# Editing a nanobody against an MmcQ/YjbR family DNA-binding protein

The surface that the nanobody covered on its target, an MmcQ/YjbR family DNA-binding protein, was built mostly from strands, with a few loop residues alongside. It presented tryptophans and other aromatic side chains, interspersed with lysines.

Target sequence: MDARAVQDLVLRLPGAEEHEGWAGQPAYKVRKKGFAYLSEDESTLFLKALREEQQAMIAENPEVYASWWESGRFGWLSIDLAGADDEEVAELITEAWRLNAPKYLIAQLEPE

Starting nanobody: EVQLVESGGGLVQAGGSLRLSCVASGIDFGLFLMAWYRQPPGNERDWVATIAPDGTYYADSVKGRFTVSRDNAKNTLYLQMNSLEPEDTATYYCWDFFDDIWGQGTLVTVSS

Here is the predicted structure of the unmutated complex.
Amino acid sequence: MDARAVQDLVLRLPGAEEHEGWAGQPAYKVRKKGFAYLSEDESTLFLKALREEQQAMIAENPEVYASWWESGRFGWLSIDLAGADDEEVAELITEAWRLNAPKYLIAQLEPE
Amino acid sequence: EVQLVESGGGLVQAGGSLRLSCVASGIDFGLFLMAWYRQPPGNERDWVATIAPDGTYYADSVKGRFTVSRDNAKNTLYLQMNSLEPEDTATYYCWDFFDDIWGQGTLVTVSS
């Protein structure tokens, strides 16, 4: 998956907004809370994740997934986009968004 | 809730050095994307430096003189300021990009 595919996928999520950082690289927020960041060269995606999920991903594929930071129940999962499975990344992006999104936005994606 | 508290400001002569600290606290604190800004007297708040997972970034006016760093074990962001000039006089703020949280600031005065 490349940076354009990440952008397209993120911007389909309810309430997701693209923000330009200090060096022009895209970052993504929902309700003013960040959940995704692309590195300056766009090769690495950083996602908010539950700590247990982060540890499981790293254990399964440490050449693609790494831990950047952990605090409380959350951390930031580093993803090498060239090596990552596209469907897996898409699920991880959606989960990162869900961690920050209010219930009324989640309902727009997953109506009952 | 996340809180940021800056310290280390003071009066210093031109050519001197100071090290600023920004201590973060909170249950879901993320030290992922942190920045230093400064507001000179009577002026707008200007970006100084950013620490991100993919590296550090600096405004042209401080490159080679300022170094941003972090100590994850202490939840602390640092700004090492060397070769200070009177134009560096400002209130310095730390900023958590993803939580959109600012500290209260610490005043640095550089005398000629």
């Amino acid at each position: 998956m490349d940076a354009r595919a990440v952008q397209d996928l993120v911007l389909r999520l309810p309430g997701a907004e693209e923000h330009e950082g200090w060096a022009g690289q895209p970052a993504y927020k929902v309700r003013k809370k960040g959940f995704a960041y692309l590195s300056e060269d766009e090769s690495t995606l950083f996602l908010k994740a539950l700590r247990e999920e982060q540890q499981a991903m790293i254990a399964e594929n440490p050449e693609v997934y790494a831990s950047w930071w952990e605090s409380g129940r959350f951390g930031w999962l580093s993803i090498d986009l060239a090596g990552a499975d596209d469907e897996e990344v898409a699920e991880l992006i959606t989960e990162a968004w869900r961690l920050n999104a209010p219930k009324y936005l989640i309902a727009q994606l997953e109506p009952e | 809730e996340v809180q940021l508290v800056e310290s280390g400001g003071g009066l210093v002569q031109a050519g001197g050095s100071l090290r600023l600290s920004c201590v973060a606290s909170g249950i879901d604190f993320g030290l992922f994307l942190m920045a230093w800004y400064r507001q000179p007297p009577g002026n707008e708040r200007d970006w100084v430096a950013t620490i991100a997972p993919d590296g550090t970034y600096y405004a042209d006016s401080v490159k080679g003189r300022f170094t941003v760093s972090r100590d994850n074990a202490k939840n602390t962001l640092y700004l090492q300021m060397n070769s200070l000039e009177p134009e560096d006089t400002a209130t310095y703020y730390c900023w958590d990009f993803f939580d959109d949280i600012w500290g209260q600031g610490t005043l640095v005065t550089v005398s000629s």

Nothing was measured at the bench; all structures and effects on binding were computed. Residues are numbered sequentially along each chain, not by an antibody scheme. Each trial edited the working design, meaning the best binder up to that point.

## Trial 1: phenylalanine 32 to leucine, phenylalanine 98 to arginine

In the binder's CDR1 loop, Phe32 rested against target Tyr37, Trp68 and Trp76. In CDR3, Phe98 touched target Trp76 and shared a backbone hydrogen bond with Gly34. Modelled against the target, the leucine and arginine variant showed a large loss in affinity. It could not be placed reliably. Removing two rings from an aromatic surface may have been responsible, but neither edit was tested alone.

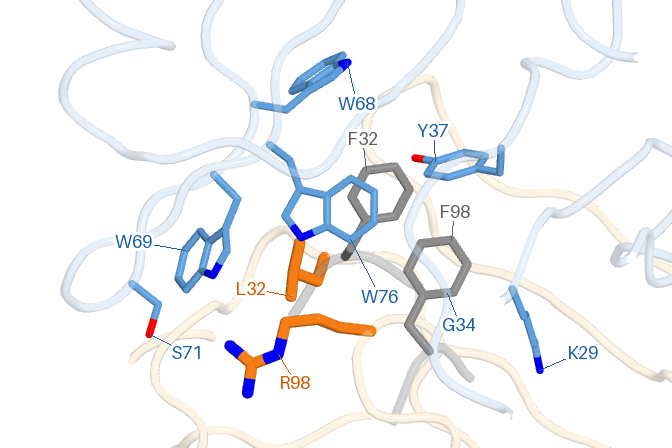
Phenylalanine 32 to leucine and phenylalanine 98 to arginine, with old side chains gray, new ones orange, and target residues including Gly34, Tyr37 and Trp76 blue. Throughout, dashed lines are the polar contacts of just the one model drawn; the description keeps to bonds found in a majority of the models.

## Trial 2: phenylalanine 29 to aspartate, phenylalanine 32 to alanine, alanine 52 to valine

Binder Phe29 in CDR1 only grazed target Trp69 and Ser71, Phe32 lay against its aromatic partners, and Ala52 in CDR2 touched target Tyr37. With all three replaced, predicted binding improved, and the variant became the working design.

The nanobody shifted on the surface. Its Asp29 formed a salt bridge with target Lys48, a hydrogen bond to Trp76 and a backbone hydrogen bond to Trp69. Binder Ala32 met target Trp69, Val52 met target Trp22, and the Gly30 backbone bonded to target Ser71. A smaller residue 32 may have let CDR1 settle where the carboxylate found partners, although the gain belonged to the edits jointly.

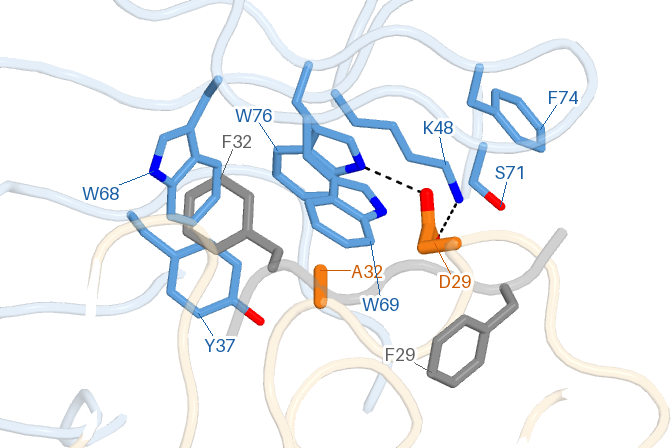
Phenylalanine 29 to aspartate and phenylalanine 32 to alanine, with target Tyr37, Lys48, Trp69 and Trp76.

## Trial 3: aspartate 28 to leucine, glycine 30 to glutamine, phenylalanine 97 to isoleucine

The backbones of binder Asp28 and Gly30 bonded to target Ser71, and Asp28 also touched Phe74. In CDR3, Phe97 leaned on target Trp22 and bonded through its backbone to Lys29. Relative to the working design, the triple variant's computed binding deteriorated. Ile97 kept the backbone bond but left Trp22, both Ser71 bonds disappeared, and binder Asp29 lost target Trp76. Either loop could have accounted for the decline.

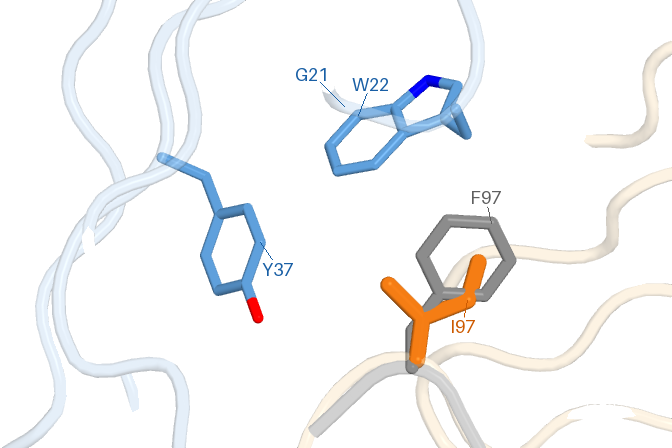
Phenylalanine 97 to isoleucine, with target Gly21, Trp22 and Tyr37.

## Trial 4: aspartate 99 to isoleucine

Binder Asp99 in CDR3 formed a salt bridge with target Lys33. Against the working design, the isoleucine variant was predicted to be about equivalent, and it was not kept. Ile99 scarcely reached target Lys32 and Lys33, and binder Asp29 lost its side-chain contacts with target Lys48 and Trp76. The contacts did not explain why these losses cost so little.

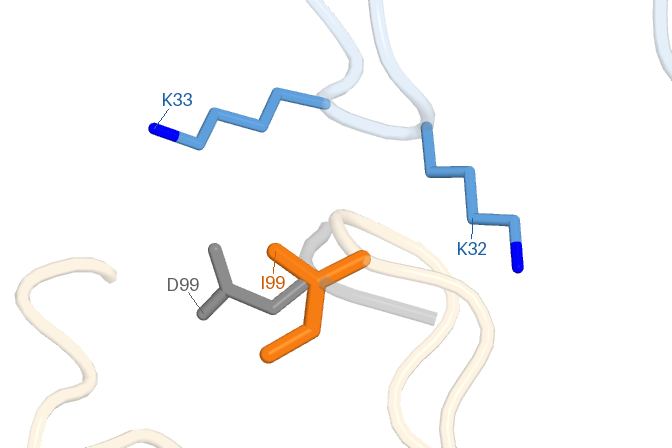
Aspartate 99 to isoleucine, with target Lys32 and Lys33.

## Trial 5: aspartate 29 to methionine, aspartate 100 to tyrosine

Binder Asp29 engaged target Lys48, Trp69 and Trp76, while Asp100 in CDR3 lay against target Lys32. The change to methionine and tyrosine seemed to hurt predicted binding badly. No dependable complex emerged. Methionine cannot reproduce a carboxylate's polar bonds, but the bulky tyrosine may also have contributed.

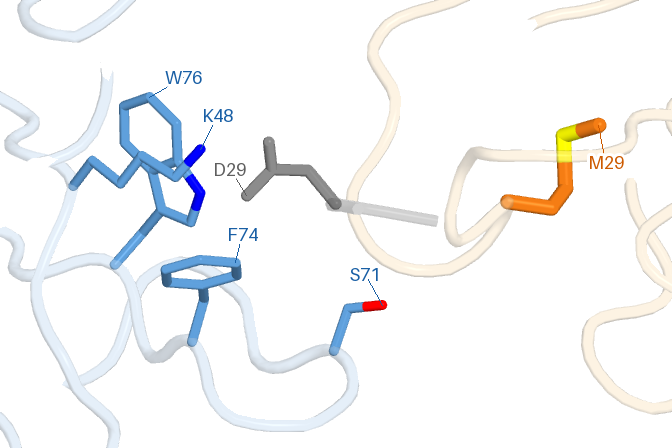
Aspartate 29 to methionine, overlaid on the working design's pose, with target Lys48, Ser71, Phe74 and Trp76.

## Trial 6: phenylalanine 97 to tyrosine

This edit added a hydroxyl to binder Phe97, whose ring met target Trp22. Checked computationally, it looked like a major downgrade. Tyr97 kept the backbone bond to target Lys29 but lay against Ala27 and Lys29 instead of Trp22. The binder moved, and CDR1 lost hydrogen bonds to target Ser71, Trp69 and Trp76. The hydroxyl probably fitted poorly at the original site, with consequences reaching a second loop.

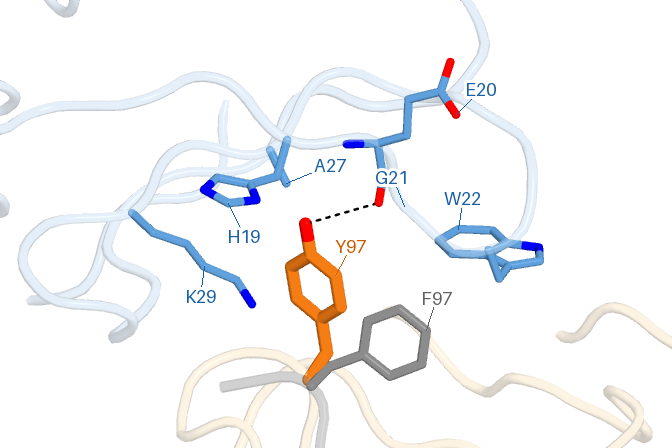
Phenylalanine 97 to tyrosine, with target Trp22, Ala27 and Lys29.

## Trial 7: aspartate 100 to serine

Binder Asp100 touched target Lys32 without forming a salt bridge. The serine variant showed a gain in modelled affinity and became the working design. Ser100 kept that contact and added hydrogen bonds to target Lys29 and the Lys32 backbone. Nearby, binder Phe97 gained a backbone bond to target Tyr37, and Phe98 reached target Trp68. A small hydroxyl, able both to donate and to accept hydrogen bonds, apparently suited this spot better than a negative charge.

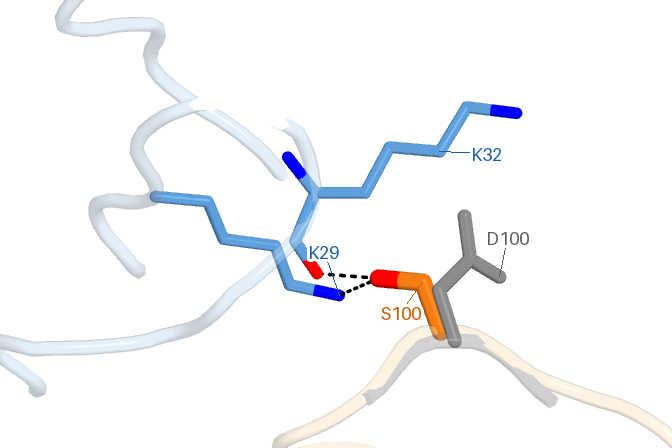
Aspartate 100 to serine, with target Lys29 and Lys32.

## Trial 8: aspartate 29 to phenylalanine, serine 100 to aspartate

Two starting residues returned, replacing binder Asp29, the partner of target Lys48 and Trp76, and binder Ser100, the partner of target Lys29 and Lys32. Predicted binding deteriorated sharply. Phe29 lay against target Lys48, Phe74 and Trp76 and retained the Trp69 backbone bond, but the side-chain polar bonds at 29 and the hydrogen bonds at 100 were gone. Aromatic packing seemingly could not make up for them.

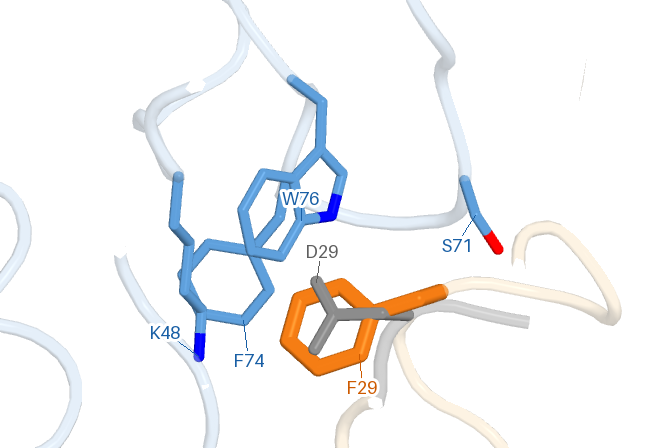
Aspartate 29 to phenylalanine, with target Lys48, Phe74 and Trp76.

## Trial 9: aspartate 28 to glutamate, phenylalanine 98 to isoleucine

Binder Asp28 now touched only target Phe74. Binder Phe98 bonded to the backbone of target Gly34 and contacted Tyr37, Trp68 and Trp76. Relative to the working design, computed binding improved, and both edits were carried forward.

Glu28 added a salt bridge with target Lys33 and a backbone bond to Ser71. Ile98 gave up Trp68 but held the other partners. Glutamate's extra methylene plausibly brought its charge within reach of the lysine, while isoleucine preserved enough hydrophobic contact. Their separate contributions remained unknown.

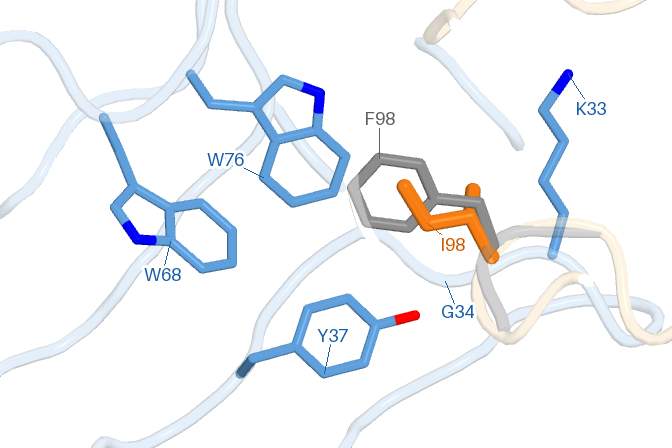
Phenylalanine 98 to isoleucine, with target Gly34, Tyr37, Trp68 and Trp76.

## Trial 10: leucine 33 to phenylalanine

Binder Leu33 in CDR1 sat among target Trp22, Tyr37 and Trp68. With phenylalanine there, binding was predicted to be much weaker. Phe33 retained Tyr37 and Trp68 but lost Trp22, suggesting that a larger, flat side chain could not fit against all three rings.

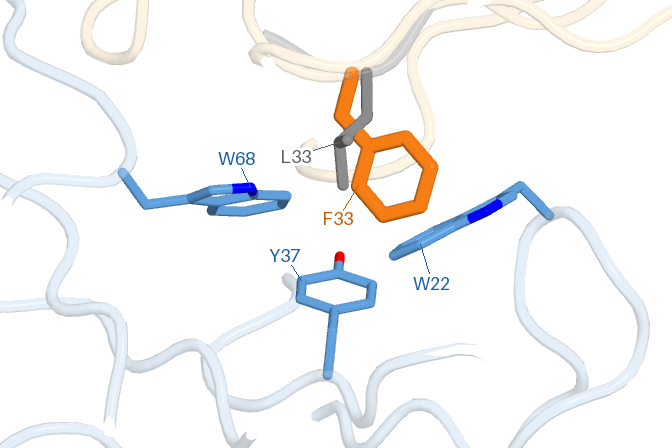
Leucine 33 to phenylalanine, with target Trp22, Tyr37 and Trp68.

## Trial 11: isoleucine 98 to alanine, aspartate 99 to tyrosine

Binder Ile98 pressed against target Tyr37 and Trp76, and Asp99 paired with target Lys33. Introducing alanine and tyrosine seemed to hurt modelled binding greatly. Ala98 kept only its backbone bond to target Gly34, Tyr99 merely brushed target Lys32, and CDR1 lost its bonds to target Ser71. Because the Asp99 salt bridge had been dispensable in trial 4, lost packing at 98 was the likelier cause, though tyrosine's bulk could not be excluded.

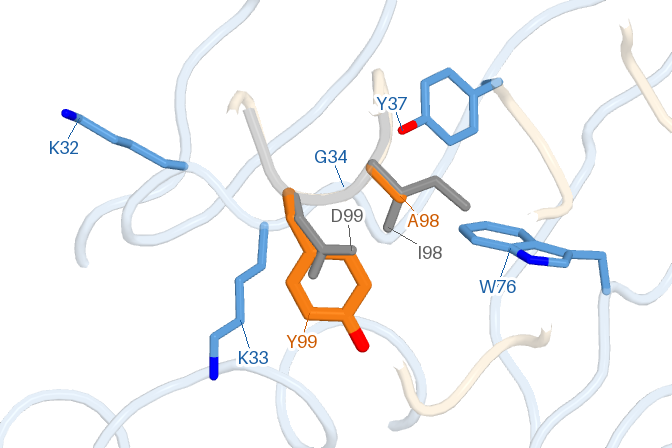
Isoleucine 98 to alanine and aspartate 99 to tyrosine, with target Lys33, Tyr37 and Trp76.

## Trial 12: isoleucine 98 to phenylalanine, serine 100 to valine

Binder Ile98 contacted target Gly34, Tyr37 and Trp76, while Ser100 bonded to target Lys29 and Lys32. In the calculation, this pair of edits looked like a severe downgrade. Phe98 had the same partners as isoleucine, but Val100 made no hydrogen bonds and hardly met either lysine. That pointed toward the missing hydroxyl without isolating it.

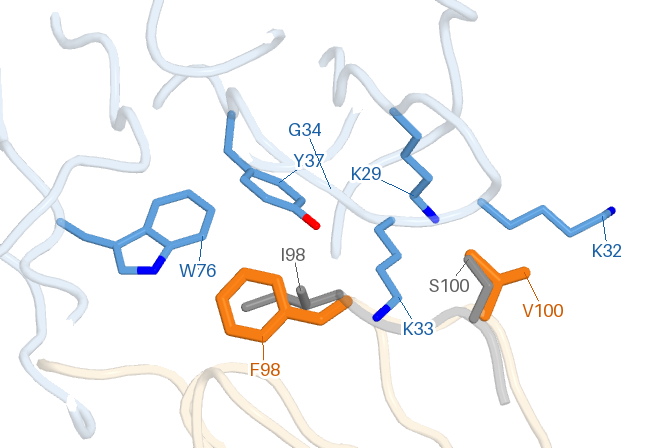
Isoleucine 98 to phenylalanine and serine 100 to valine, with target Lys29, Lys32, Tyr37 and Trp76.

## Trial 13: leucine 33 to isoleucine

An isomer replaced binder Leu33 amid target Trp22, Tyr37 and Trp68. The variant showed essentially no change in predicted affinity, and leucine stayed. Ile33 reached all three rings, suggesting that aliphatic character and size mattered more here than the branch point.

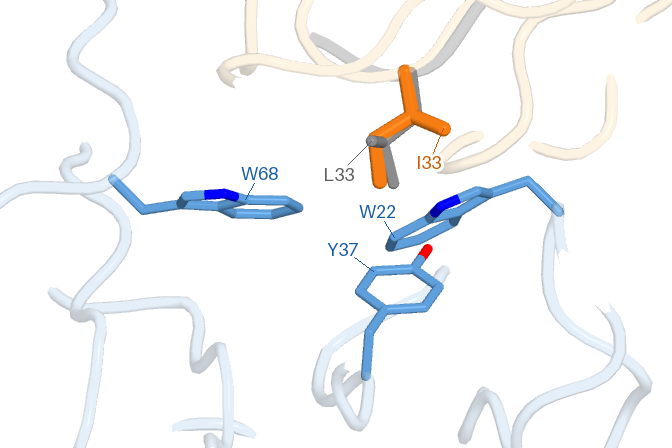
Leucine 33 to isoleucine, with target Trp22, Tyr37 and Trp68.

## Trial 14: alanine 32 to phenylalanine, tryptophan 95 to glutamate

Binder Ala32 touched target Trp69, and Trp95 in CDR3 only skimmed target Lys29. With both replaced, computed binding deteriorated steeply. Phe32 contacted target Trp68, Trp69 and Trp76, Glu95 found no lasting partner, and binder Phe97 traded target Trp22 for Gly21, Lys29 and Tyr37. Bulk at 32 may have disturbed the fit despite the added contacts, or Trp95 may have supported the shape of CDR3.

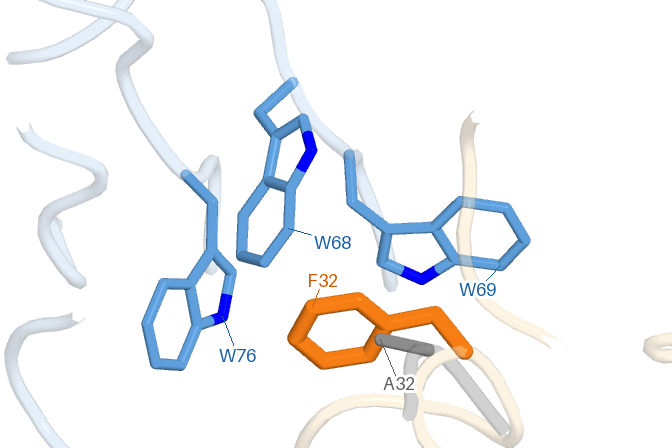
Alanine 32 to phenylalanine, with target Trp68, Trp69 and Trp76.

## Trial 15: isoleucine 98 to threonine, serine 100 to asparagine

Binder Ile98 lay on target Tyr37 and Trp76, and Ser100 linked target Lys29 and Lys32. Relative to the working design, the variant's predicted binding declined. Thr98 hydrogen-bonded to Tyr37 and binder Glu28 gained a salt bridge with target Arg73, but Asn100 made only glancing contact with Lys32. Binder Asp29, Gly30 and Thr50 each lost a contact too. The new polar bonds apparently did not repay these losses.

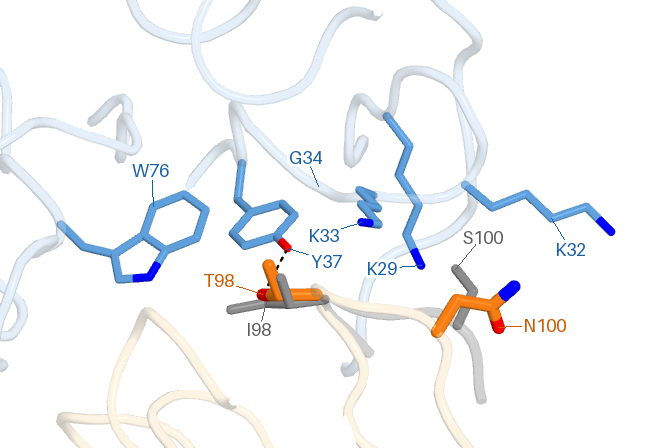
Isoleucine 98 to threonine and serine 100 to asparagine, with target Lys29, Lys32, Tyr37 and Trp76.

## Trial 16: aspartate 29 to glutamate, glycine 30 to alanine

Binder Asp29 bonded to target Lys48, Trp69 and Trp76, and Gly30 to target Ser71. With each enlarged by one carbon, modelled binding was far weaker. Glu29 kept the Lys48 salt bridge and touched target Phe74, but the hydrogen bonds from both positions vanished. Charge alone thus seemed insufficient; the loop probably needed aspartate's short reach, glycine's backbone freedom, or both.

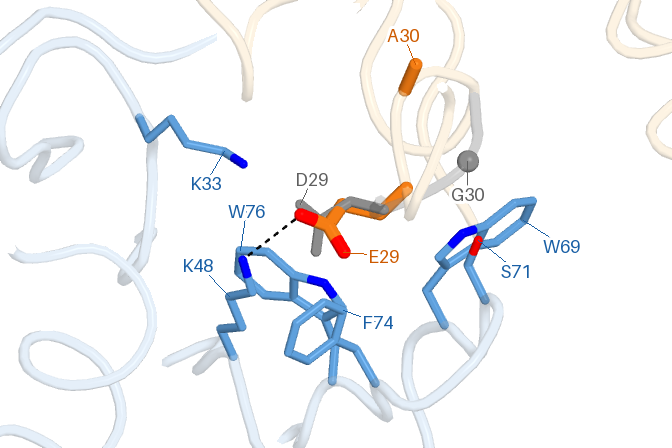
Aspartate 29 to glutamate and glycine 30 to alanine, with target Lys48, Trp69, Ser71 and Trp76.

## Trial 17: aspartate 54 to glutamate

Binder Asp54 in CDR2 was only just in contact with target Trp68. Lengthening it seemed to do little for predicted binding, and the edit was dropped. Glu54 both touched and hydrogen-bonded to Trp68, but the cost of ordering and desolvating a flexible charged side chain may have cancelled the benefit.

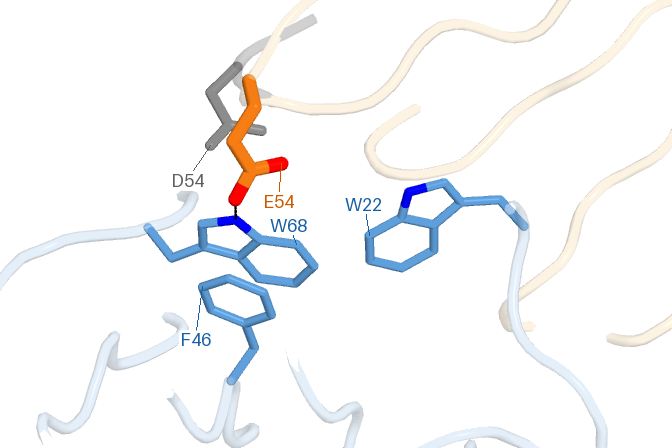
Aspartate 54 to glutamate, with target Trp22, Phe46 and Trp68.

## Trial 18: glutamate 28 to tyrosine

Binder Glu28 paired with target Lys33, bonded through its backbone to Ser71 and rested on Phe74. Checked computationally, tyrosine looked like a downgrade. Tyr28 held no persistent contact with the target, suggesting that the acid had helped to position this end of CDR1.

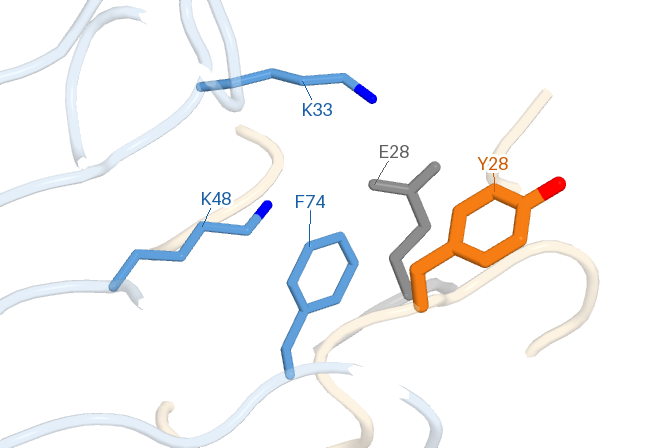
Glutamate 28 to tyrosine, with target Lys33, Lys48 and Phe74.

## Trial 19: threonine 50 to serine, aspartate 54 to glutamate

In CDR2, binder Thr50 touched target Trp22, and Asp54 grazed target Trp68. The double variant showed no appreciable change in computed affinity and was not adopted. Ser50 largely withdrew from Trp22, while Glu54 met target Phe46 and bonded to Trp68. Since the glutamate alone had been neutral, the threonine methyl probably contributed little.

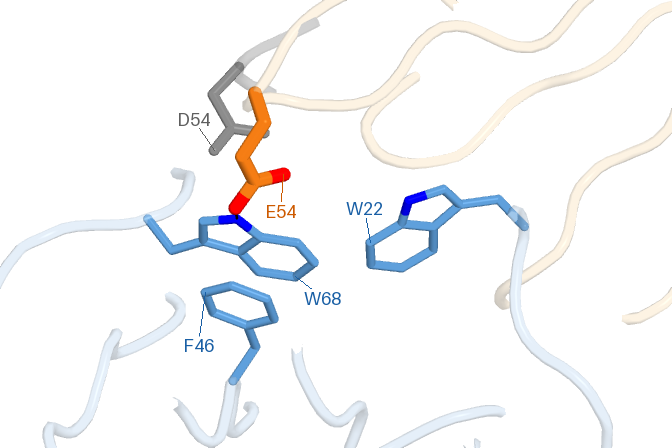
Aspartate 54 to glutamate in the double variant, with target Trp22, Phe46 and Trp68.

## The final design

The best design came from trial 9 and was predicted to bind far better than the starting nanobody. It carried Asp29, Ala32 and Val52 from trial 2, Ser100 from trial 7, and Glu28 and Ile98 from trial 9.

Final sequence: EVQLVESGGGLVQAGGSLRLSCVASGIEDGLALMAWYRQPPGNERDWVATIVPDGTYYADSVKGRFTVSRDNAKNTLYLQMNSLEPEDTATYYCWDFIDSIWGQGTLVTVSS

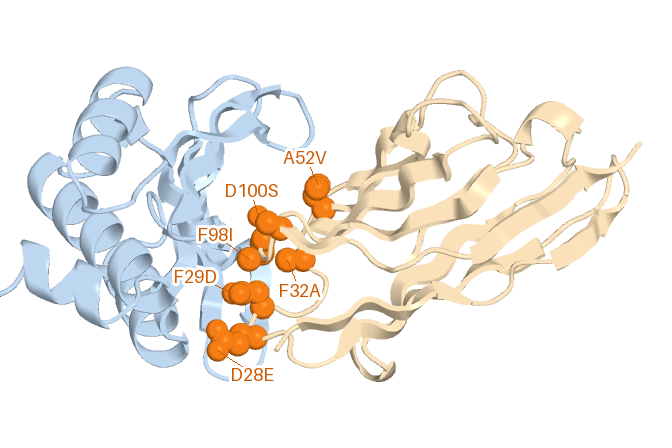
The final complex, with the target pale blue, the binder pale orange and side chains that differ from the start as orange spheres.

## What this target wants from a binder

In CDR1, the predictions favored precisely placed acids followed by small residues: glutamate at 28 for target Lys33, aspartate at 29 for target Lys48 and Trp76, glycine at 30 and alanine at 32. Several of these preferences rested on combined edits.

Against the target's aromatic residues, they favored nonpolar side chains of the appropriate size: leucine or isoleucine at binder position 33, phenylalanine at 97 and valine at 52 beside target Trp22, and a substantial hydrophobe such as isoleucine at 98, its backbone paired with target Gly34. At binder position 100, they favored serine for hydrogen bonding to target Lys29 and Lys32. Positions 50, 54 and 99 tolerated serine, glutamate and isoleucine, respectively.

The clearest things to avoid were phenylalanine at binder position 33 and tyrosine at 28 or 97. Combined edits also argued against bulk at 30 or 32, small or polar residues at 98, and replacing Asp29 or Ser100. Although this surface was rich in rings, the predictions favored close fit and well-placed polar bonds over adding more rings to the binder.